# Engineering a nanobody against CyaY

The target is the iron-sulfur cluster assembly protein CyaY from Pseudomonadota: MDDSEFNALAEQALARIDAALEACDADLDFELAPGGVLEIEFADRSKIIVNRHSIAKEIWVAARAGGFHFRWDGASWRDTRDNAELMEKLSTLASQQAGEAIVLR

The starting binder is a nanobody (VHH): EVQLVESGGGLVQPGGSLRLSCAASGFDLGSSIMSWVRQAPGKGLEWVATIYNEFGIRDYVDSVKGRFTISRDNAKKSLYLQMNSLRAEDTAVYYCAKDDESLGSDYYRGQGTLVTVSS

Computed backbone of the complex, before any changes:
């Protein structure tokens, strides 16, 4: 995958996450910065950070539970360690930090 | 203009330690996402560690976890990589990188510093 392809796919993923957060009624603050870094802030001031990594051609998620790396498999973004889908894993991580169920679709 | 200058590399025996430094200028280090990457002889770039701009969140490639520590000193505008329990597999040119870049393939890195782990 070349850089142009990666950037297009990653931008779509970040836009999907941003839209899912806007549709979510949870008590979250979030911002998609011009640099393409998405920050989510929870009521307890903890954060989840979603970023692109151009060397690895991956989407990275930093959460209280740790760092998670996702690679495009031709159809979806998959966690490189356990193969979980990006939106499902992000929902799990956000639910843990919010202390309530959050579904990002 | 963004400038990154790595230093602290050298020859070290297996099990030894080194501390790499990266002098940063032209941007606010404390508000940036910074990484160390490395390139072993004849191989591609490999990500090593990242420090995020807030809350001190740090992430490492599995092969260095527990041995390497990324840190920064915003007052000195410096990024560090403390490397302990070095192995031959850690032999590489190490680069610091500004990893909060926008869309695109480009990111800023320095010229690198060579670490050779050999008995």
């Amino acid at each position: 995958m070349d850089d142009s392809e990666f950037n297009a796919l990653a931008e779509q993923a970040l836009a999907r996450i941003d839209a899912a957060l806007e549709a979510c009624d949870a008590d979250l603050d979030f911002e998609l910065a011009p640099g393409g870094v998405l920050e989510i802030e929870f009521a307890d001031r903890s954060k989840i950070i979603v970023n692109r990594h151009s060397i690895a051609k991956e989407i990275w998620v930093a959460a209280r539970a740790g760092g998670f790396h996702f690679r495009w498999d031709g159809a979806s973004w998959r966690d490189t360690r356990d193969n979980a889908e990006l939106m499902e894993k992000l929902s799990t991580l956000a639910s843990q930090q919010a202390g309530e169920a959050i579904v990002l679709r | 203009e963004v400038q990154l200058v790595e230093s602290g590399g050298g020859l070290v025996q297996p099990g030894g330690s080194l501390r790499l430094s990266c002098a940063a200028s032209g941007f606010d280090l404390g508000s940036s996402i910074m990484s160390w990457v490395r390139q072993a002889p004849g191989k591609g770039l490999e990500w090593v560690a990242t420090i995020y701009n807030e809350f001190g969140i740090r992430d490492y490639v599995d092969s260095v976890k527990g041995r390497f520590t990324i840190s920064r000193d915003n007052a000195k505008k410096s990024l560090y990589l403390q490397m302990n329990s070095l192995r031959a597999e850690d032999t590489a040119v190490y680069y610091c990188a500004k990893d909060d870049e926008s869309l695109g393939s480009d990111y800023y890195r320095g010229q690198g510093t060579l670490v050779t782990v050999s008995s």

Residues are numbered sequentially along each chain, not by an antibody scheme. Every structure and binding change here is computed by a predictive model, not measured.

The site centres on the target's strands, where Val37, Ile49, Trp60 and Ala62 offer nonpolar surface among Glu39, Lys47, Asn51, Arg52, His53 and His69. Target loops add Pro34, Gly35, Ser54, Ile55 and Arg81, and a helix supplies Asn7, Ala10 and Glu11.

Each mutant is made from, and compared with, the best design so far, called the current lead. At first this is the starting nanobody, which has no reliable placement on CyaY.

## D59Y

If you make D59Y, predicted binding goes down. The swap replaces a small acid in CDR2 with an aromatic ring. Neither version docks convincingly, so contacts cannot explain the loss, and the starting design stays.

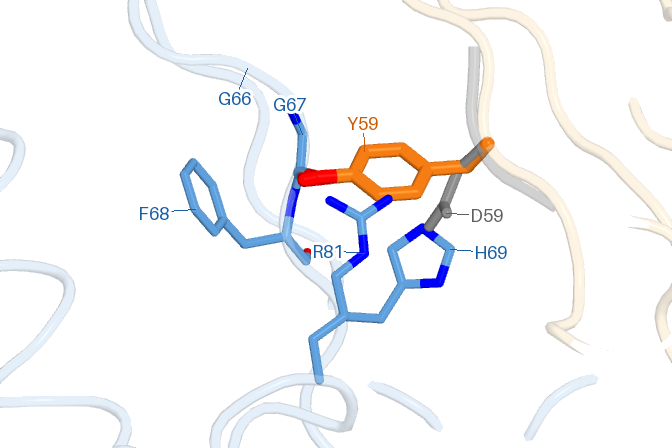
D59Y near target Phe68, His69 and Arg81, with the old binder laid onto the new pose (old side chain gray, new orange, target residues blue). Dashes in these pictures mark polar contacts in a single prediction; the description keeps to bonds found in a majority of the models.

## Y52L + L103Y

The Y52L + L103Y mutant is predicted to bind less tightly than the current lead. CDR2 loses a ring and a hydroxyl while CDR3 gains them. Again there is no dependable pose to interpret, and both swaps are dropped.

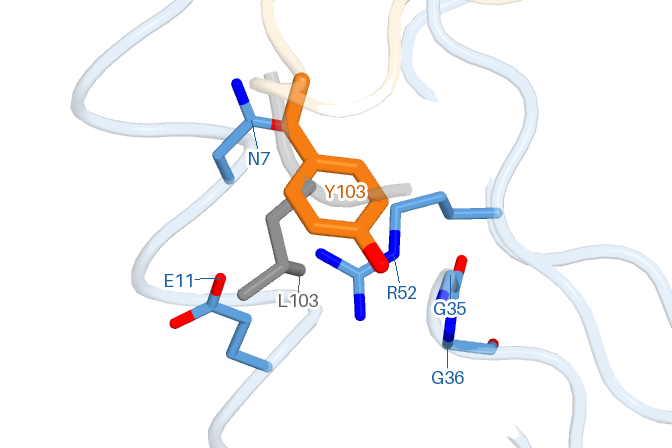
L103Y near target Asn7, Glu11, Gly36 and Arg52.

## F55I

If we introduce F55I, we see much tighter predicted binding. The nanobody now takes a well-defined position, with its CDR2 Ile55 against target Lys47, Ile49 and Ala62. A branched aliphatic side chain probably fits this patch, including the lysine's hydrocarbon stem, better than a broad ring. This mutant becomes the current lead.

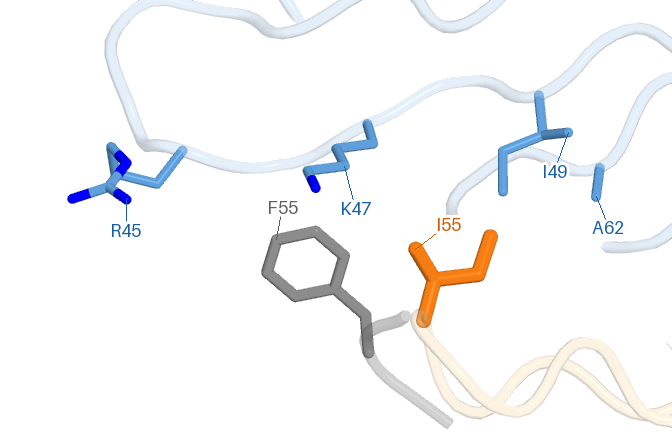
F55I with target Lys47, Ile49 and Ala62.

## L103F + Y107M

If L103F + Y107M goes ahead, the current lead is expected to be outperformed. In CDR3, Leu103 only grazes target Gly35, whereas Phe103 rests on target Gly36 and Arg52. Exposed glycine backbone and a flat arginine head are both good partners for a ring. Binder Met107 keeps the tyrosine's contact with target Ile55.

Elsewhere, binder Ile33 and Tyr52 gain packing with target Val37 and Asn51, respectively, and binder Asp99 gains a hydrogen bond to target His53. Both swaps are kept, though their contributions cannot be separated.

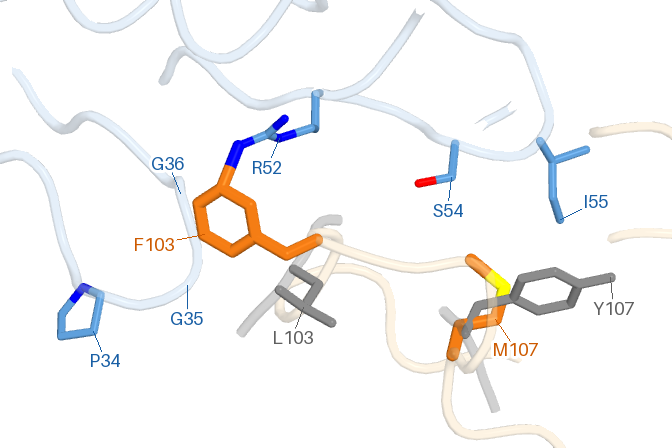
L103F + Y107M with target Gly35, Gly36, Arg52 and Ile55.

## I55V

In a word, the prediction for I55V is worse. Valine, one carbon shorter than the binder's isoleucine, still meets target Lys47 and Ile49 but no longer reaches Ala62. The extra carbon seems to help fill this patch, and isoleucine stays.

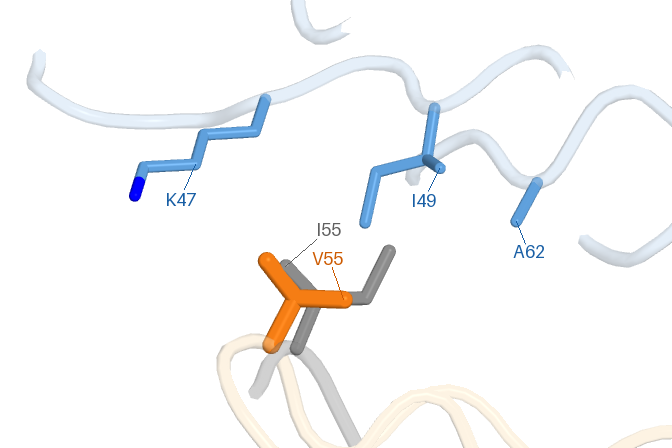
I55V with target Lys47, Ile49 and Ala62.

## D59G + D99F + S105T

If you make D59G + D99F + S105T, predicted binding falls sharply. In the current lead, CDR2 Asp59 and CDR3 Asp99 hydrogen-bond to target His69 and His53, respectively, while CDR3 Ser105 has no lasting partner. The mutant cannot be placed reliably and is discarded. Losing both bonds to histidines is a plausible cause, but no swap is tested alone.

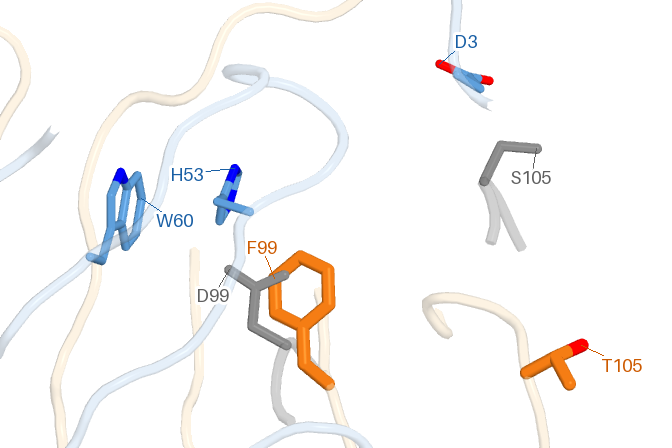
D99F and S105T, laid onto the earlier pose, with target Asp3, His53 and Trp60.

## T50S + Y52K + F103W

The T50S + Y52K + F103W mutant is predicted to bind far less tightly than the current lead. Beforehand, CDR2 Thr50 touches target Trp60, and binder Tyr52 covers target Ile49, Asn51 and Ala62 and hydrogen-bonds to that asparagine. Binder Phe103 lies on target Gly36 and Arg52.

The swaps remove a methyl group, trade a ring for a charge and enlarge another ring. Any of these could explain why no clear pose survives, and none is kept.

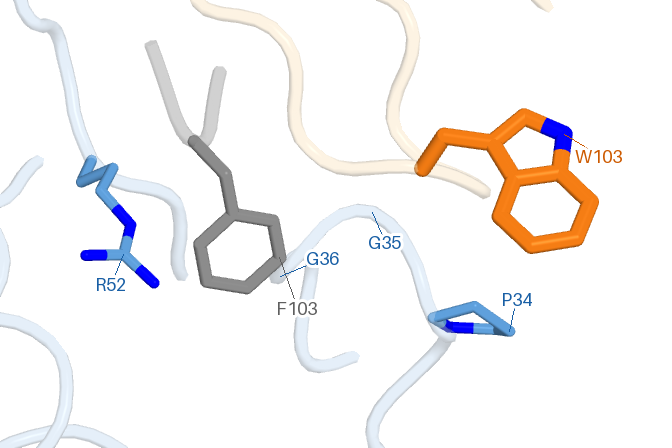
F103W, laid onto the earlier pose, with target Pro34, Gly35, Gly36 and Arg52.

## Y52V

If we introduce Y52V, we see much looser predicted binding. Valine touches target Trp60 but gives up the tyrosine's packing on Ile49, Asn51 and Ala62, along with its hydrogen bond. Binder Trp47 also separates from target Trp60, and binder Phe103 from target Arg52. A new backbone hydrogen bond from binder Asp99 to target Asn51 does not compensate. Tyr52 appears to position the wider interface, and it stays.

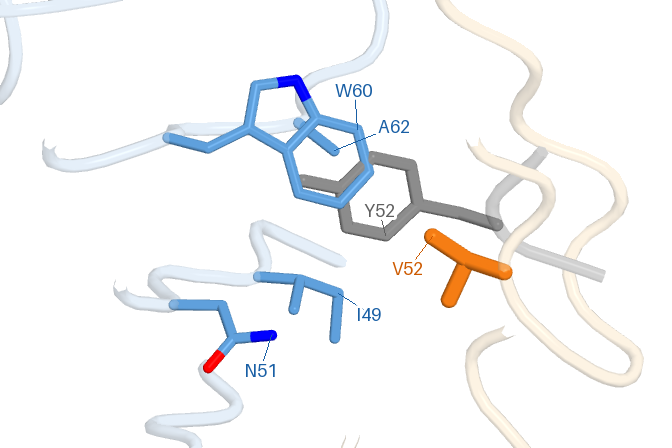
Y52V with target Ile49, Asn51, Trp60 and Ala62.

## T50L + D59Y

If T50L + D59Y goes ahead, the current lead is expected to remain by far the better binder. Both CDR2 swaps add bulk, one where Thr50 meets target Trp60 and the other where Asp59 hydrogen-bonds to target His69. The mutant has no trustworthy pose, perhaps because of crowding or the loss of that bond.

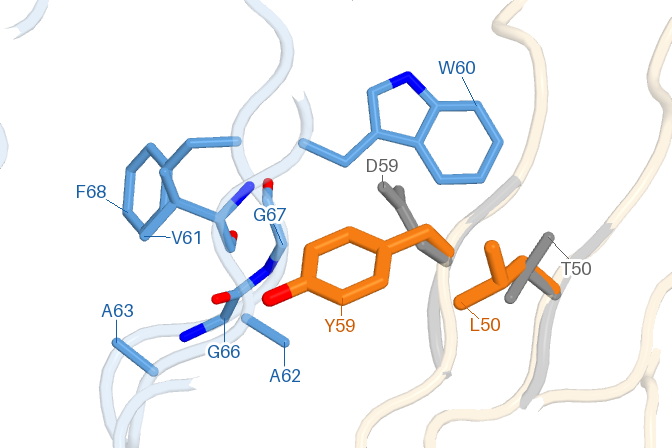
T50L + D59Y, laid onto the earlier pose, with target Trp60, Ala62, Gly67 and Phe68.

## E54K + I57L + D106G

Summed up in a word, the computed result of E54K + I57L + D106G is better. CDR2 Glu54 forms a salt bridge with target Lys47 but sits close to the similarly charged Glu39. Lys54 instead lies against target Glu39 and forms a salt bridge with it, which probably relieves the repulsion.

Binder Leu57 retains the isoleucine's contact with target Ala62 and adds Gly66. CDR3 position 106 has no stable contact before or after. All three swaps carry forward, with individual credit unresolved.

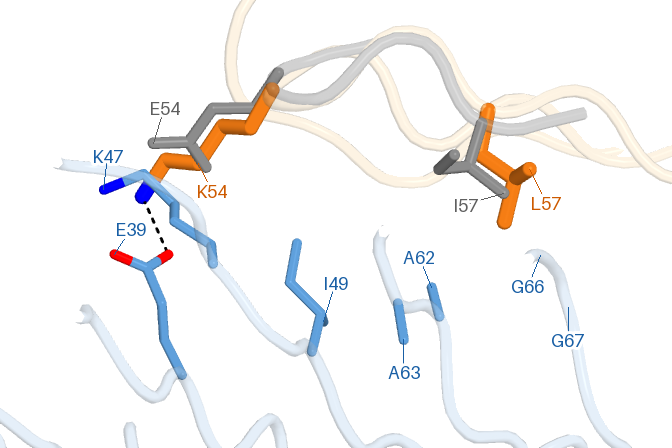
E54K and I57L with target Glu39, Lys47, Ala62 and Gly66.

## T50E + M107H

If you make T50E + M107H, predicted binding drops steeply. Binder Thr50 and Met107 rest against target Trp60 and Ile55, respectively. A charge and a polar ring probably suit these nonpolar neighbours poorly, since polar groups are costly to remove from water. The mutant lacks a reliable pose and is set aside.

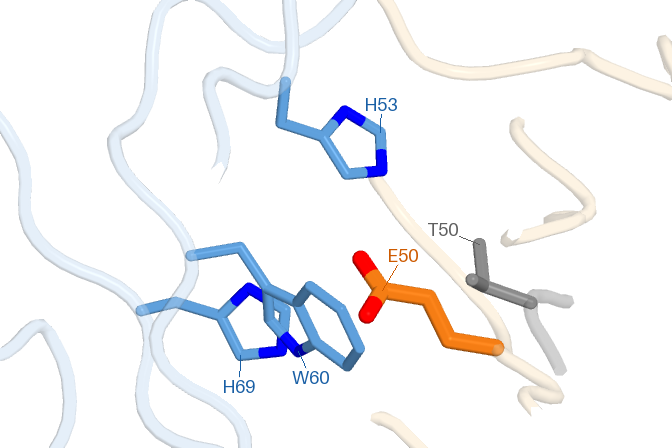
T50E with target His53, Trp60 and His69.

## I33L + F103Y

The I33L + F103Y mutant is modelled as binding far less tightly than the current lead. In the lead, CDR1 Ile33 contacts target Val37 and Asn51, and binder Phe103 now nestles among target Glu11, Leu14, Gly36 and Arg52. Both swaps look conservative, yet the docking becomes uncertain. A shifted branch or an added hydroxyl may not fit such close surroundings, and neither is kept.

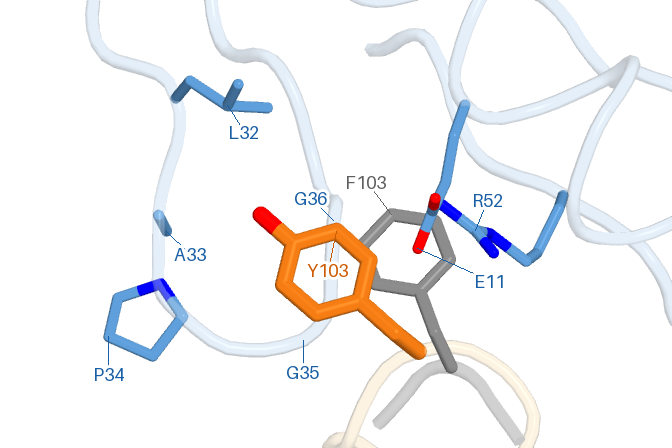
F103Y with target Glu11, Gly35, Gly36 and Arg52.

## T50M + I55K

If we introduce T50M + I55K, we see much weaker predicted binding. Methionine lengthens the binder side chain beside target Trp60. Lysine puts a positive charge where binder Ile55 meets target Ile49, Ala62 and the already positive Lys47. Crowding or repulsion could explain the absence of a settled pose, and the current lead stands.

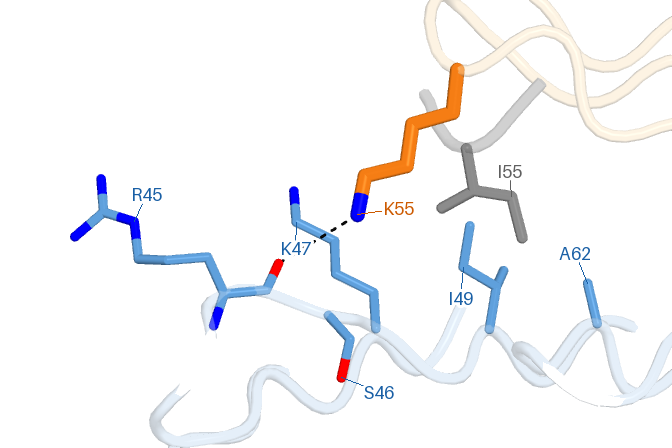
I55K with target Arg45, Lys47, Ile49 and Ala62.

## E101D + G104D

If E101D + G104D goes ahead, the current lead is predicted to be surpassed. CDR3 position 101 just brushes target Gly35 with either acid, and binder Asp104 loses the glycine's faint contact with target Asn7. Binder Lys54 also loses its packing against target Glu39. These contacts do not explain the gain, but both swaps carry forward.

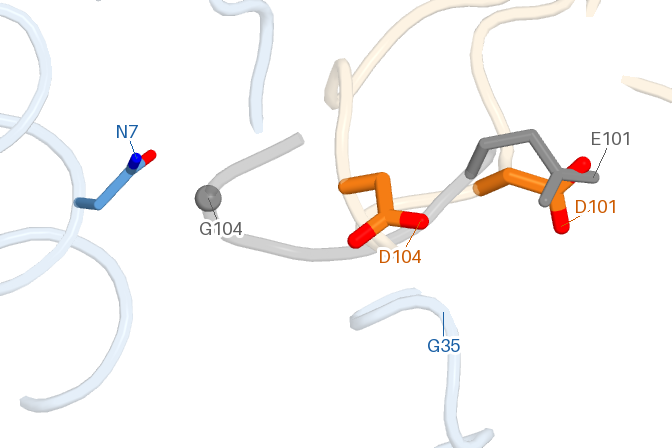
E101D + G104D with target Asn7 and Gly35.

## D100S

In a word, the prediction for D100S is better. This CDR3 position scarcely meets the target, skimming Gly35 and Val37 as aspartate, and Gly35 and Arg52 as serine.

The new contacts lie elsewhere. Binder Ser35 hydrogen-bonds to target His53, binder Tyr52 reaches target Trp60, and binder Asp99 hydrogen-bonds to the backbone of target Ser54. A smaller, neutral residue may let this acidic loop settle more favorably. The swap is kept.

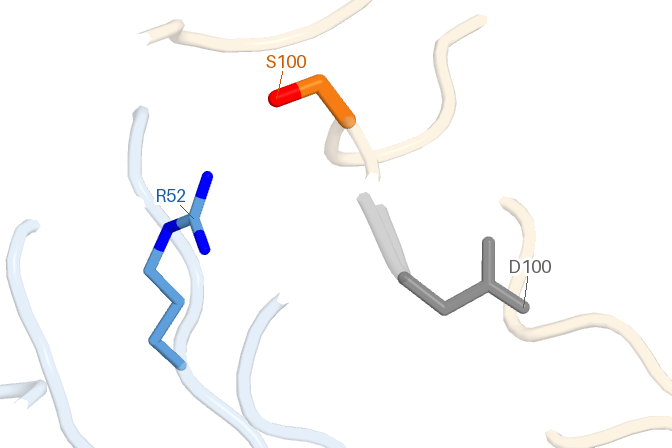
D100S near target Arg52, with the old binder laid onto the new pose.

## Y52S

If you make Y52S, predicted binding goes down greatly. Binder Tyr52 by now spans target Ile49, Asn51, Trp60 and Ala62 and still hydrogen-bonds to Asn51. Serine retains a hydroxyl but lacks the ring and its reach, and no dependable pose remains. As with valine, a small side chain seems unable to do the tyrosine's job, so the swap is dropped.

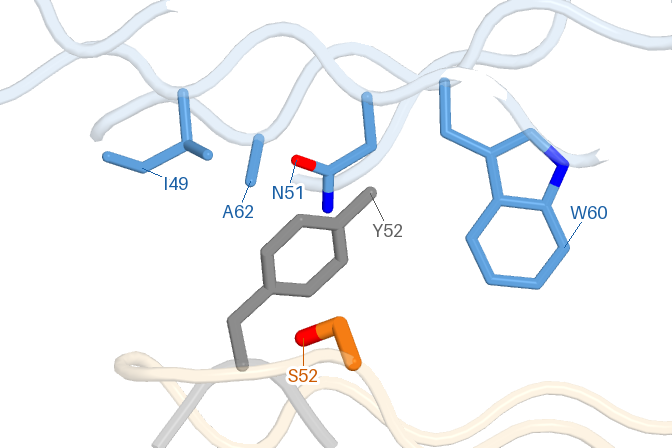
Y52S with target Ile49, Asn51, Trp60 and Ala62.

## The final design and what CyaY wants

The best design carries E54K + F55I + I57L + D100S + E101D + L103F + G104D + D106G + Y107M. Its interface is confidently modelled, and its predicted binding is far better than that of the starting nanobody.

Its sequence is: EVQLVESGGGLVQPGGSLRLSCAASGFDLGSSIMSWVRQAPGKGLEWVATIYNKIGLRDYVDSVKGRFTISRDNAKKSLYLQMNSLRAEDTAVYYCAKDSDSFDSGMYRGQGTLVTVSS

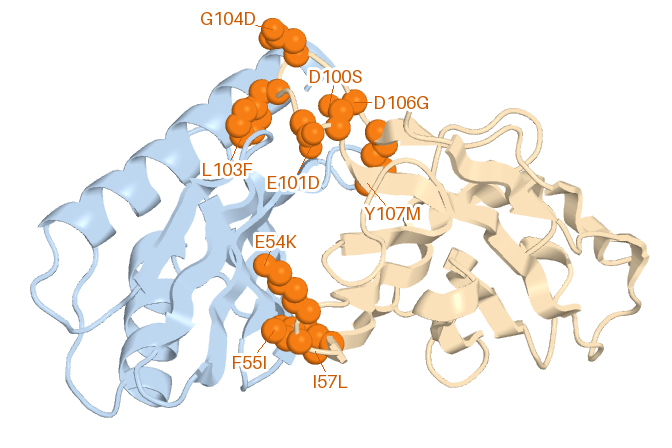
The final complex, with the target pale blue, the binder pale orange and side chains that differ from the start as orange spheres.

The predictions favor a CDR2 that fits closely over the target's strands. Single swaps give the clearest support to tyrosine at binder position 52, which combines broad packing with a hydrogen bond to target Asn51, and to isoleucine at 55, which outdoes both phenylalanine and valine. Grouped swaps support binder Lys54 opposite target Glu39, and binder Leu57 over target Ala62 and Gly66.

In CDR3, the predictions favor phenylalanine at 103, between the target's helix, Gly35, Gly36 and Arg52, and methionine at 107, against target His53 and Ile55. Serine is preferred to aspartate at 100. Binder Asp99 ends up forming a salt bridge with target Arg52 and hydrogen bonds with Ser54. The framework also contributes: binder Val37 and Leu45 meet target Ile55, binder Trp47 lies against target His53, Trp60 and His69, and binder Asp62 pairs with target Arg81.

The predictions argue most directly against shrinking binder Tyr52 or Ile55. They also discourage replacing binder Ile33, Thr50, Asp59 or Asp99, enlarging Phe103, or placing lysine at 55 or histidine at 107. These last cautions are less certain, because they rest almost entirely on mutants with several swaps.